# A helical minibinder against a Clostridium perfringens fibronectin type-III domain-containing protein

The surface this binder covers is a run of loop and strand on a fibronectin type-III domain-containing protein from Clostridium perfringens. It offers tyrosine and histidine rings, an isoleucine, accessible backbone groups and a scattering of charges. The 64-residue binder lies across it with two helices joined by a loop. All structures and effects on binding here are computed estimates, and none has been tested by experiment.

Target sequence: MMMSALVMTVGLATKAQAKDFGMSLAPSNSWRYLTNAEDCRDTKDGNKPYGYINLNRIQDATSYYIKVKAVNSDGEDRSEPATVKQYDHAHILEHHMIKGHYYYLDLKNLNYTSNYVWTSGQFGWY

Starting binder: MTKAEKLFAEFEVTKDAIIDAFNAYVGDMPVGAPEVKKAVAVTNKKNRALYLEYERRLKEILAQ

The predicted pose of the binder on its target:
């Protein structure tokens, strides 16, 4: 009757591994990435020049979109920037990455409130 | 499977089909090709719509 956690686990294991992220973004119009934060980086595991972003929540915001790109540890772009809206799922991001290396989310707050916005979702390079 | 588990499985199958169609279309085209950029935009729109419908149906199940 019930296809339990084993079915869900197998389904997840046959997909690109999603990694949870959470990042507070300043109200400035500047990019932010955290080179020492394991939650905001992932290894390029696959052979395709695509990654994906799920943007689950933007909290404390007046608008519900941000800009996203991928960078290496030196902050050099490895993707074009993309505008991503809250609830975008499996949003494809083209990149040029080297398999086996770490690459980081770089996020830009597009909300001009005086408060930080908190963003959360999942991402992966495949 | 619970109703929520069945819904998630259906969502995953449909999402995989959308990604498979994208990959088949773009093949080995270079990063940045205009056709790839268009296909990315179309696919991202489809994936967002699919997820929003999945979320709507999940909320209905959880409200039972």
């Amino acid at each position: 009757m019930m296809m339990s956690a084993l079915v869900m686990t197998v389904g997840l294991a046959t997909k690109a591994q999603a990694k949870d992220f959470g990042m507070s973004l300043a109200p400035s119009n500047s990019w932010r990435y955290l080179t020492n934060a394991e939650d905001c980086r992932d290894t390029k595991d696959g052979n395709k020049p695509y990654g994906y972003i799920n943007l689950n929540r933007i909290q404390d915001a007046t608008s519900y979109y941000i800009k996203v790109k991928a960078v290496n540890s030196d902050g050099e772009d490895r993707s074009e920037p993309a505008t991503v809206k809250q609830y975008d799922h499996a949003h494809i991001l083209e990149h040029h990455m080297i398999k086996g290396h770490y690459y980081y989310l770089d996020l830009k707050n597009l909300n001009y409130t005086s408060n930080y916005v908190w963003t959360s979702g999942q991402f992966g390079w495949y | 499977m619970t109703k929520a588990e069945k819904l998630f499985a259906e969502f995953e199958v449909t999402k995989d089909a959308i990604i498979d169609a994208f990959n088949a279309y773009v093949g080995d085209m270079p990063v940045g090709a205009p056709e790839v950029k268009k296909a990315v935009a179309v696919t991202n729109k489809k994936n967002r719509a699919l997820y929003l419908e999945y979320e709507r149906r999940l909320k209905e199940i959880l409200a039972q």

The binder's second helix follows the target from Y87 past I92 to E94, while its first helix lies alongside and touches the target's H89, I92 and Y50, among others. Each mutant is compared with the baseline, meaning the best design so far, which at first is the starting binder.

## The two helices along the central patch

We begin with N47->D in the second helix, where the asparagine rests against the target's A90 and hydrogen-bonds to its backbone. By the prediction, this probably leaves the binder holding the target far less tightly. The mutant has no reliable bound structure, so we have to infer the reason: aspartate keeps the shape but loses the amide donor, and may point a negative charge at a backbone carbonyl. N47 stays.

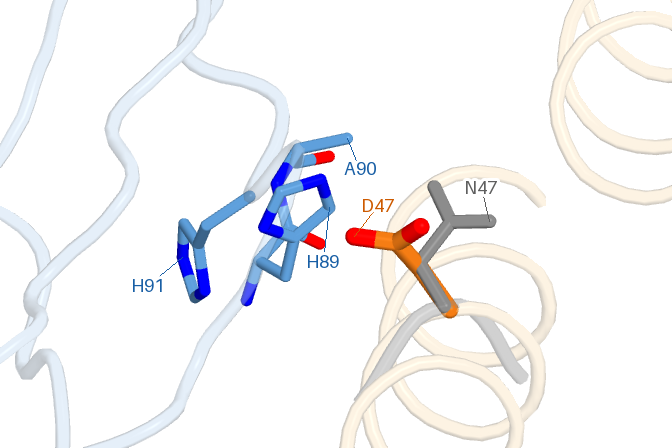
N47->D laid onto the baseline pose near target H89, A90 and H91, with the old side chain gray, the new one orange and target residues blue. Throughout, dashed lines are the polar contacts of just the one model drawn; the discussion ignores those that don't recur across predictions.

F22->W enlarges a first-helix ring that sits against the target's Y50 and I92. With tryptophan, the binder is predicted to grip the target much worse, and the substitution is dropped. Its placement is too uncertain to read contacts from, but the indole may be too bulky for the space the phenyl ring fills.

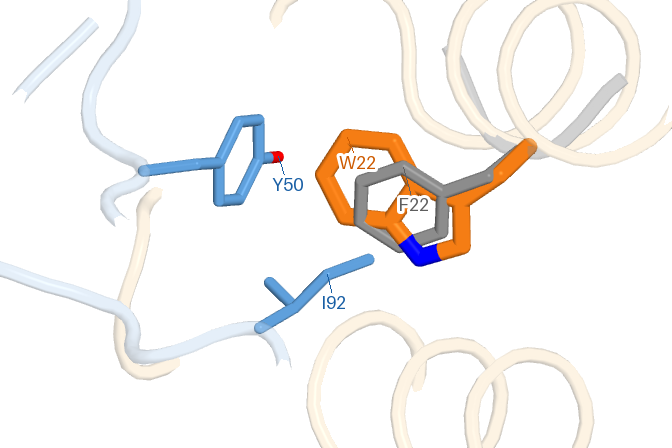
F22->W laid onto the baseline pose, with target Y50 and I92.

Farther along the second helix, Y51->R replaces a tyrosine that leans on the target's Y87 and H89. With arginine, the modelled binder may well bind far less avidly, so Y51 is retained. No dependable complex emerges. A flexible, charged side chain is presumably a poor stand-in for a flat face against those rings.

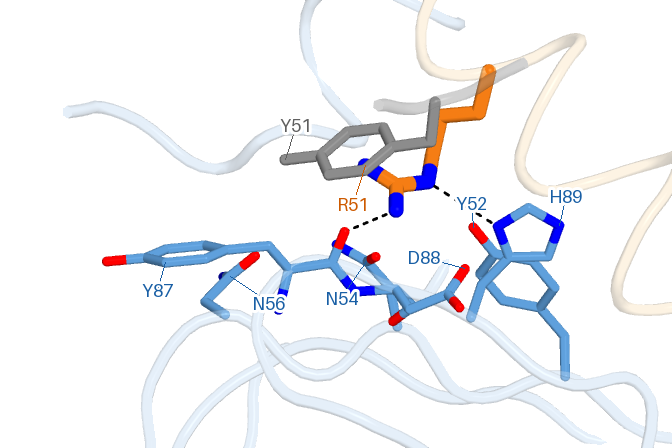
Y51->R, with nearby target residues including Y87, D88 and H89.

K15->H changes a lysine in the binder's first helix that only grazes the target's H89. Here the computed call is that binding is sharply down, and the lysine stays. The mutant cannot be placed with confidence, and so slight an original contact does not explain so large a loss.

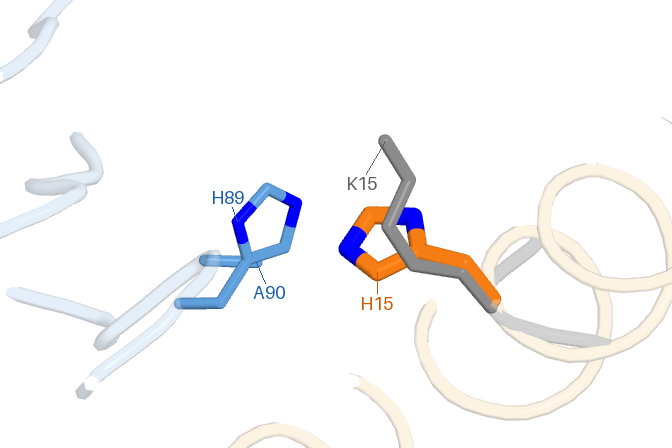
Binder K15->H laid onto the baseline pose, beside target H89 and A90.

Early in the second helix, V36->H replaces a valine that touches the target's Y50 and E94. This mutant gives a large loss in predicted affinity and is set aside. There is no trustworthy bound arrangement to inspect. Perhaps a rigid, mostly neutral imidazole crowds the site while offering little to the glutamate's charge.

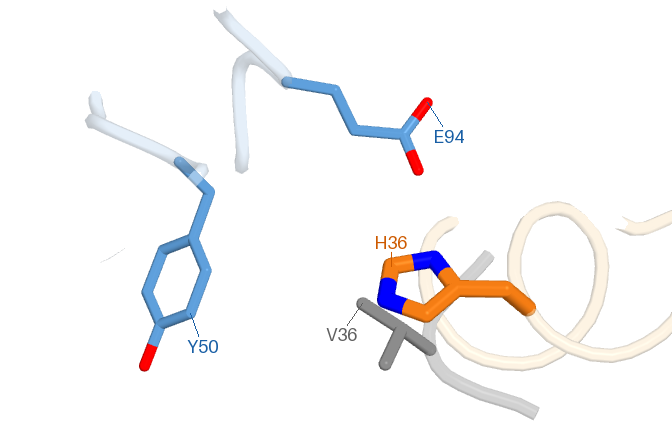
V36->H, with target Y50 and E94.

F22->M returns to the phenylalanine lying on the target's Y50 and I92. When methionine is introduced into the baseline, predicted binding declines steeply, and again no convincing pose results. Since tryptophan also fares badly, hydrophobicity alone seems insufficient: the site probably suits the particular size and flatness of F22, which is kept.

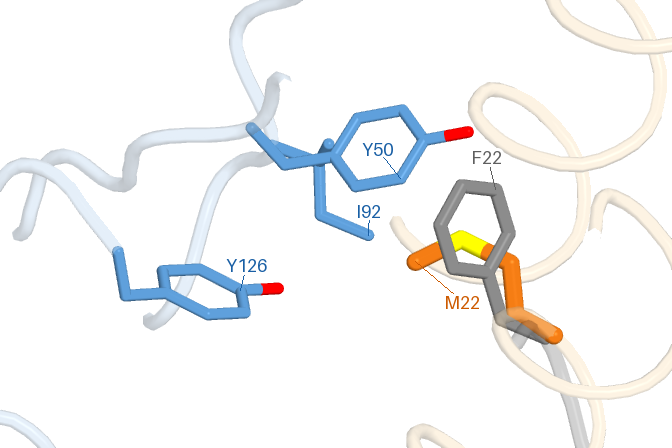
F22->M laid onto the baseline pose, with target Y50, I92 and Y126.

## The first helix's outer end and the connecting loop

K3->P sits near the binder's N-terminus, where the lysine makes no lasting contact with the target. The predicted binding is probably just as tight, and the baseline does not change. Proline makes no steady contact either. It is often tolerated in a helix's first turn, where its missing amide hydrogen is not needed, which may be why it passes here.

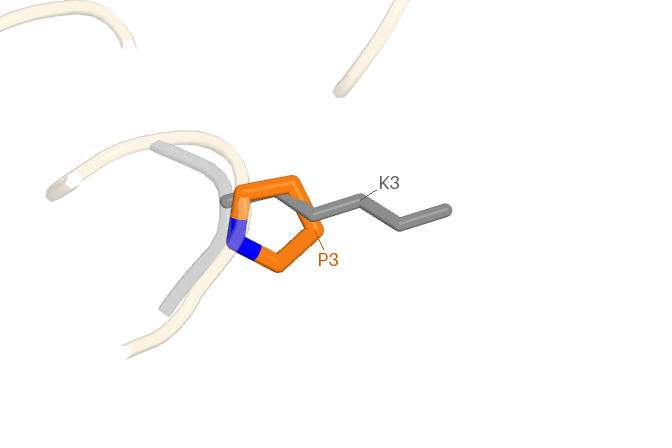
K3->P, with the old binder laid onto the new pose and no target residue close enough to draw.

E12->D shortens another first-helix residue with no persistent target contact. With aspartate, the binder is expected to grip the target worse, so E12 remains. The mutant's pose is uncertain, and the contacts offer no explanation. Aspartate's lower helix propensity is one possible cause.

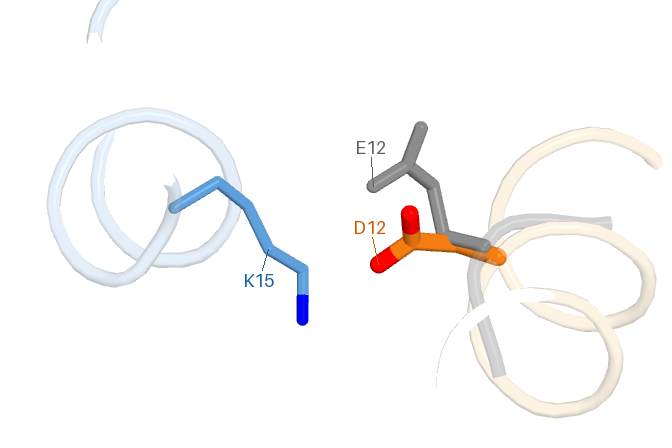
E12->D laid onto the baseline pose, near the target's K15.

In the connecting loop, G32->S adds a side chain to a glycine whose backbone hydrogen-bonds to the target's E94. With serine, the modelled binder may well bind much less avidly, and the glycine is kept. No clear binding mode is found. Glycine can take backbone angles that strain other residues, so serine may distort the turn between the helices.

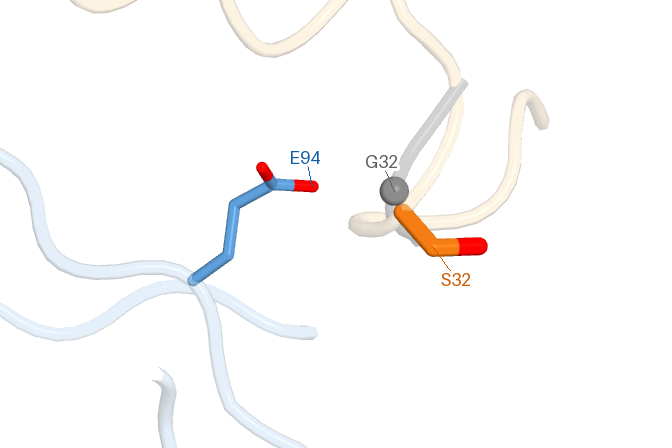
G32->S laid onto the baseline pose, with target E94.

## The polar contacts from target K85 to E94

R48->H alters a well-connected residue of the second helix. The arginine forms a salt bridge with the target's D88, hydrogen-bonds to the backbone of its Q86, and lies against both D88 and the similarly charged K85. The computed call is that binding is down, so R48 stays. Although the mutant has no secure pose, histidine is probably too short and too weakly charged to preserve those polar interactions.

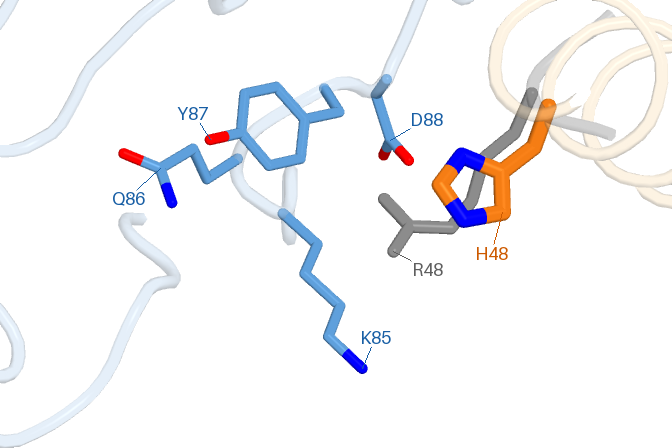
R48->H laid onto the baseline pose, with target K85, Q86, Y87 and D88.

K37->Y puts an aromatic ring in place of a second-helix lysine that just brushes the target's E94. The result is a loss of predicted affinity, and the substitution is not kept. With the complex poorly defined, the contacts say little, though removing a positive charge near the glutamate could contribute.

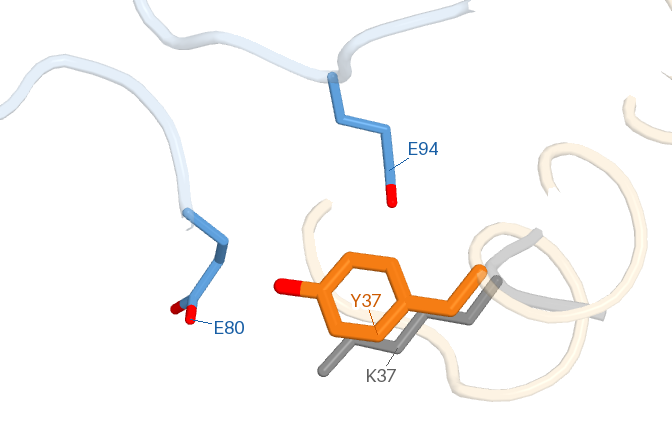
K37->Y laid onto the baseline pose, with target E80 and E94.

N44->V removes an asparagine that nestles against the target's H91 and I92, hydrogen-bonding to the histidine and to the isoleucine's backbone. When valine enters the baseline, predicted binding falls a long way, and N44 is retained. The mutant cannot be positioned reliably. Valine's side chain can make neither hydrogen bond, and it may leave polar target groups covered but unpartnered.

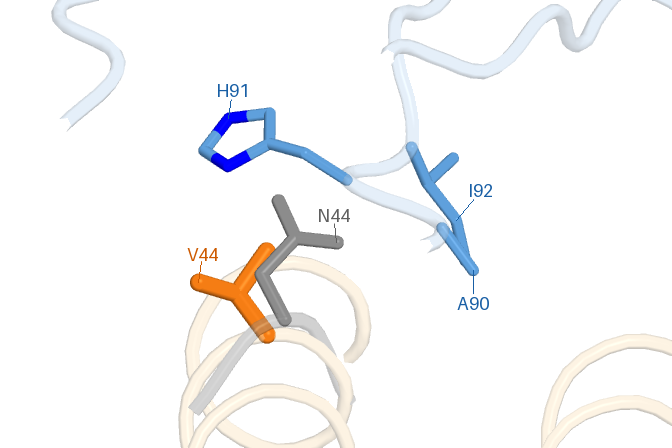
N44->V laid onto the baseline pose, with target A90, H91 and I92.

G32->N revisits the loop glycine and its backbone hydrogen bond to the target's E94. On the prediction, this probably leaves the binder attached far less tightly, and once more the pose is unresolved. Asparagine often copes with glycine-like backbone angles, yet fares badly here, as serine does. The turn may simply lack room for a side chain, and G32 stays.

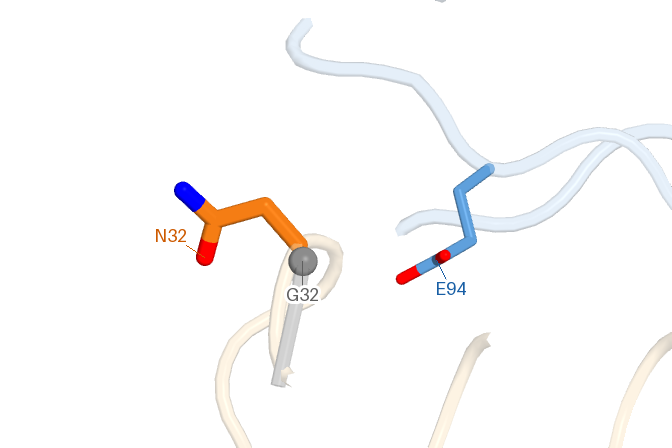
G32->N laid onto the baseline pose, beside target E94.

V36->R puts a long, basic side chain where valine meets the target's Y50 and E94. With arginine, the binder is predicted to grip the target better, and this mutant becomes the baseline. R36 lies along the target's E94 and forms a salt bridge with it, plausibly because it has the reach and full charge that valine and histidine lack.

The binder also shifts, bringing its N23 into a hydrogen bond with the target's Y50. In exchange, binder F8 leaves target M8, binder V26 leaves target Y50, and binder G32 loses its backbone bond to target E94. That last bond thus looks dispensable, at least with R36 present, which fits the idea that the glycine matters for the shape of the loop.

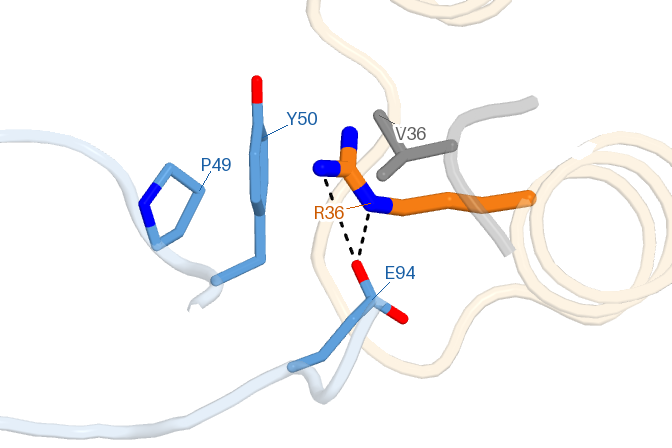
V36->R, with target P49, Y50 and E94.

On this new baseline, R48->D reverses the charge of the arginine that pairs with the target's D88, bonds to its Q86 backbone and touches its K85. The computed call is that binding is far down, so the arginine remains. No credible pose is obtained. Aspartate might attract the target's K85, but it is short and would likely repel D88. Together with the histidine mutant, this suggests that reach and positive charge matter more here than the nearby lysine does.

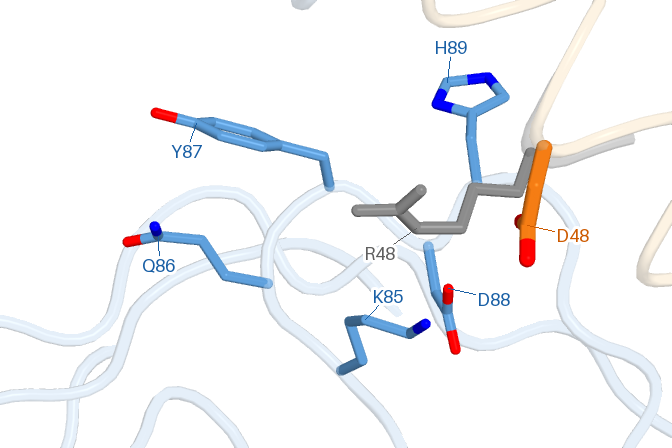
R48->D laid onto the baseline pose, with target residues K85 through H89.

## Around the target's Y50 and Y87

N23->M replaces the first-helix asparagine that now hydrogen-bonds to the target's Y50. This mutant shows a large loss in predicted affinity and is discarded. Methionine does touch the tyrosine, but the hydrogen bond is gone and the binder moves, so that its F22 comes away from target Y50 and its V31 from target P49. A polar link here apparently helps hold the neighboring packing in register.

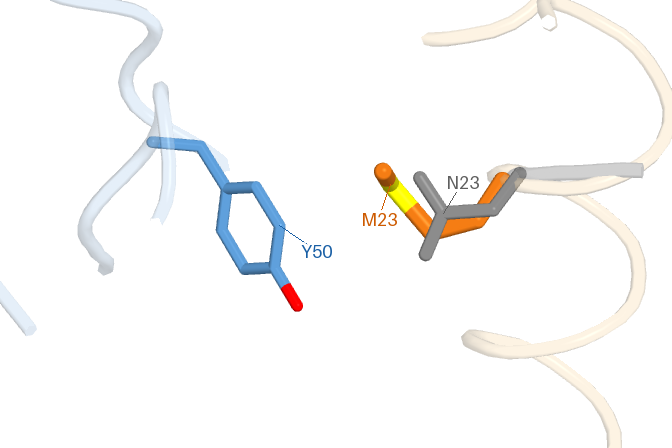
N23->M, with target Y50.

Toward the far end of the second helix, E55->L changes a glutamate that has no regular partner on the target. With leucine, the modelled binder may well bind more avidly, and the substitution joins R36 in the baseline. L55 settles against the target's Y87, which the binder's Y51 and L52 already touch. The likely benefit is a more complete hydrophobic cover for that ring, supplied by a residue well suited to a helix.

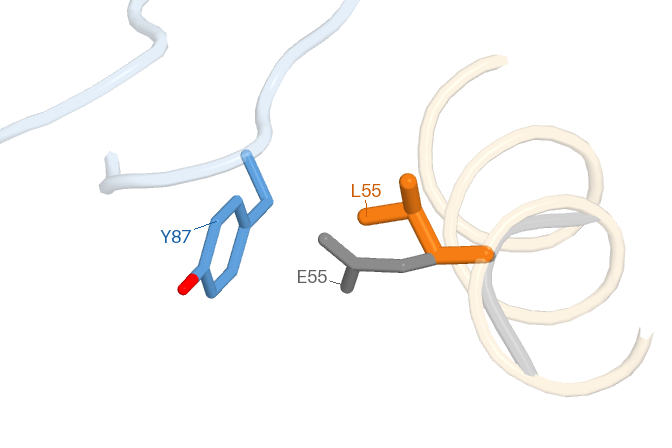
E55->L beside target Y87, with the old binder laid onto the new pose.

N23->D swaps the amide that hydrogen-bonds to the target's Y50 for a carboxylate. When it is introduced into the baseline, predicted binding improves, and the substitution is kept. The pose adjusts, with D23 retaining the hydrogen bond, packing against the tyrosine and forming a salt bridge with the target's K48. Unlike methionine, aspartate can readily accept a hydrogen bond from the tyrosine hydroxyl, and the charge pairing probably adds to that. The same exchange fares badly at binder position 47, presumably because the partner there is backbone that needs a donor.

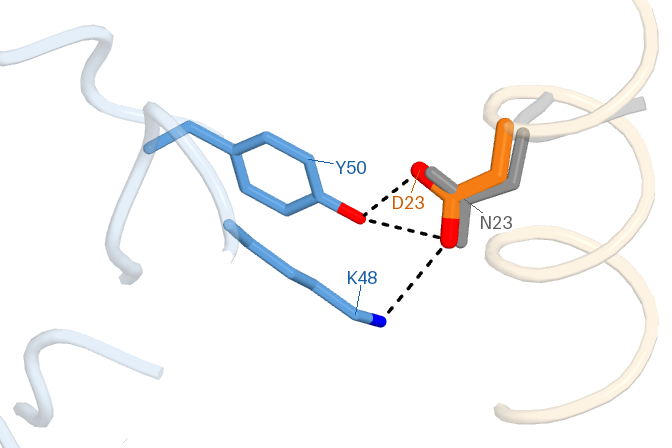
N23->D, with target K48 and Y50.

## The whole interface

The best design carries V36->R + E55->L + N23->D. Its predicted binding is far better than that of the starting binder, and its interface is modelled with confidence.

Final binder: MTKAEKLFAEFEVTKDAIIDAFDAYVGDMPVGAPERKKAVAVTNKKNRALYLEYLRRLKEILAQ

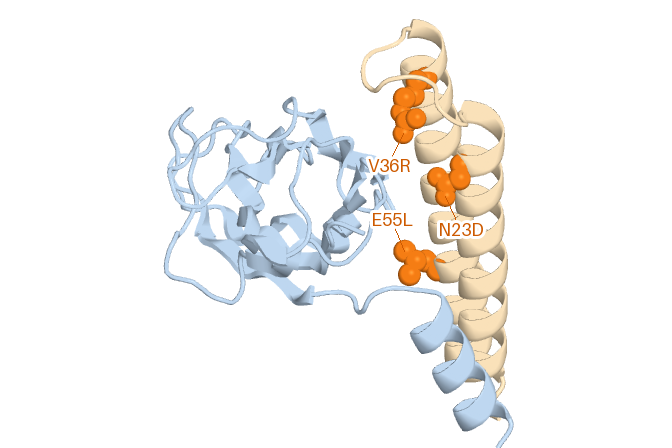
The final complex, with the target pale blue, the binder pale orange and the side chains that differ from the start shown as orange spheres.

In the middle of the interface, the predictions favor neutral amides at binder positions 44 and 47, where asparagines hydrogen-bond to the target's H91 and to the backbone of its I92 and A90. Beside them, they favor phenylalanine at position 22, against the target's Y50 and I92. The binder's I19, V40 and T43 also surround that isoleucine, though no mutant tests them.

Around this center, the predictions favor complementary charges: binder R36 for target E94, binder R48 for target D88, and binder D23 for target K48, with a hydrogen bond to target Y50 as well. At the target's Y87 they prefer aromatic and aliphatic cover, with tyrosine at binder position 51 and leucine at 55 alongside L52. The binder's loop does best with glycine at 32.

The predictions argue against giving up the central amides, replacing F22 with a larger ring or a flexible chain, or trading Y51 for arginine. They also disfavor histidine at binder positions 36 and 48, an acid at 48 and methionine at 23. Finally, sparse contact is no guarantee that a position is free to change: the binder's K3 tolerates proline, but the substitutions at its E12, K15 and K37 all reduce predicted binding.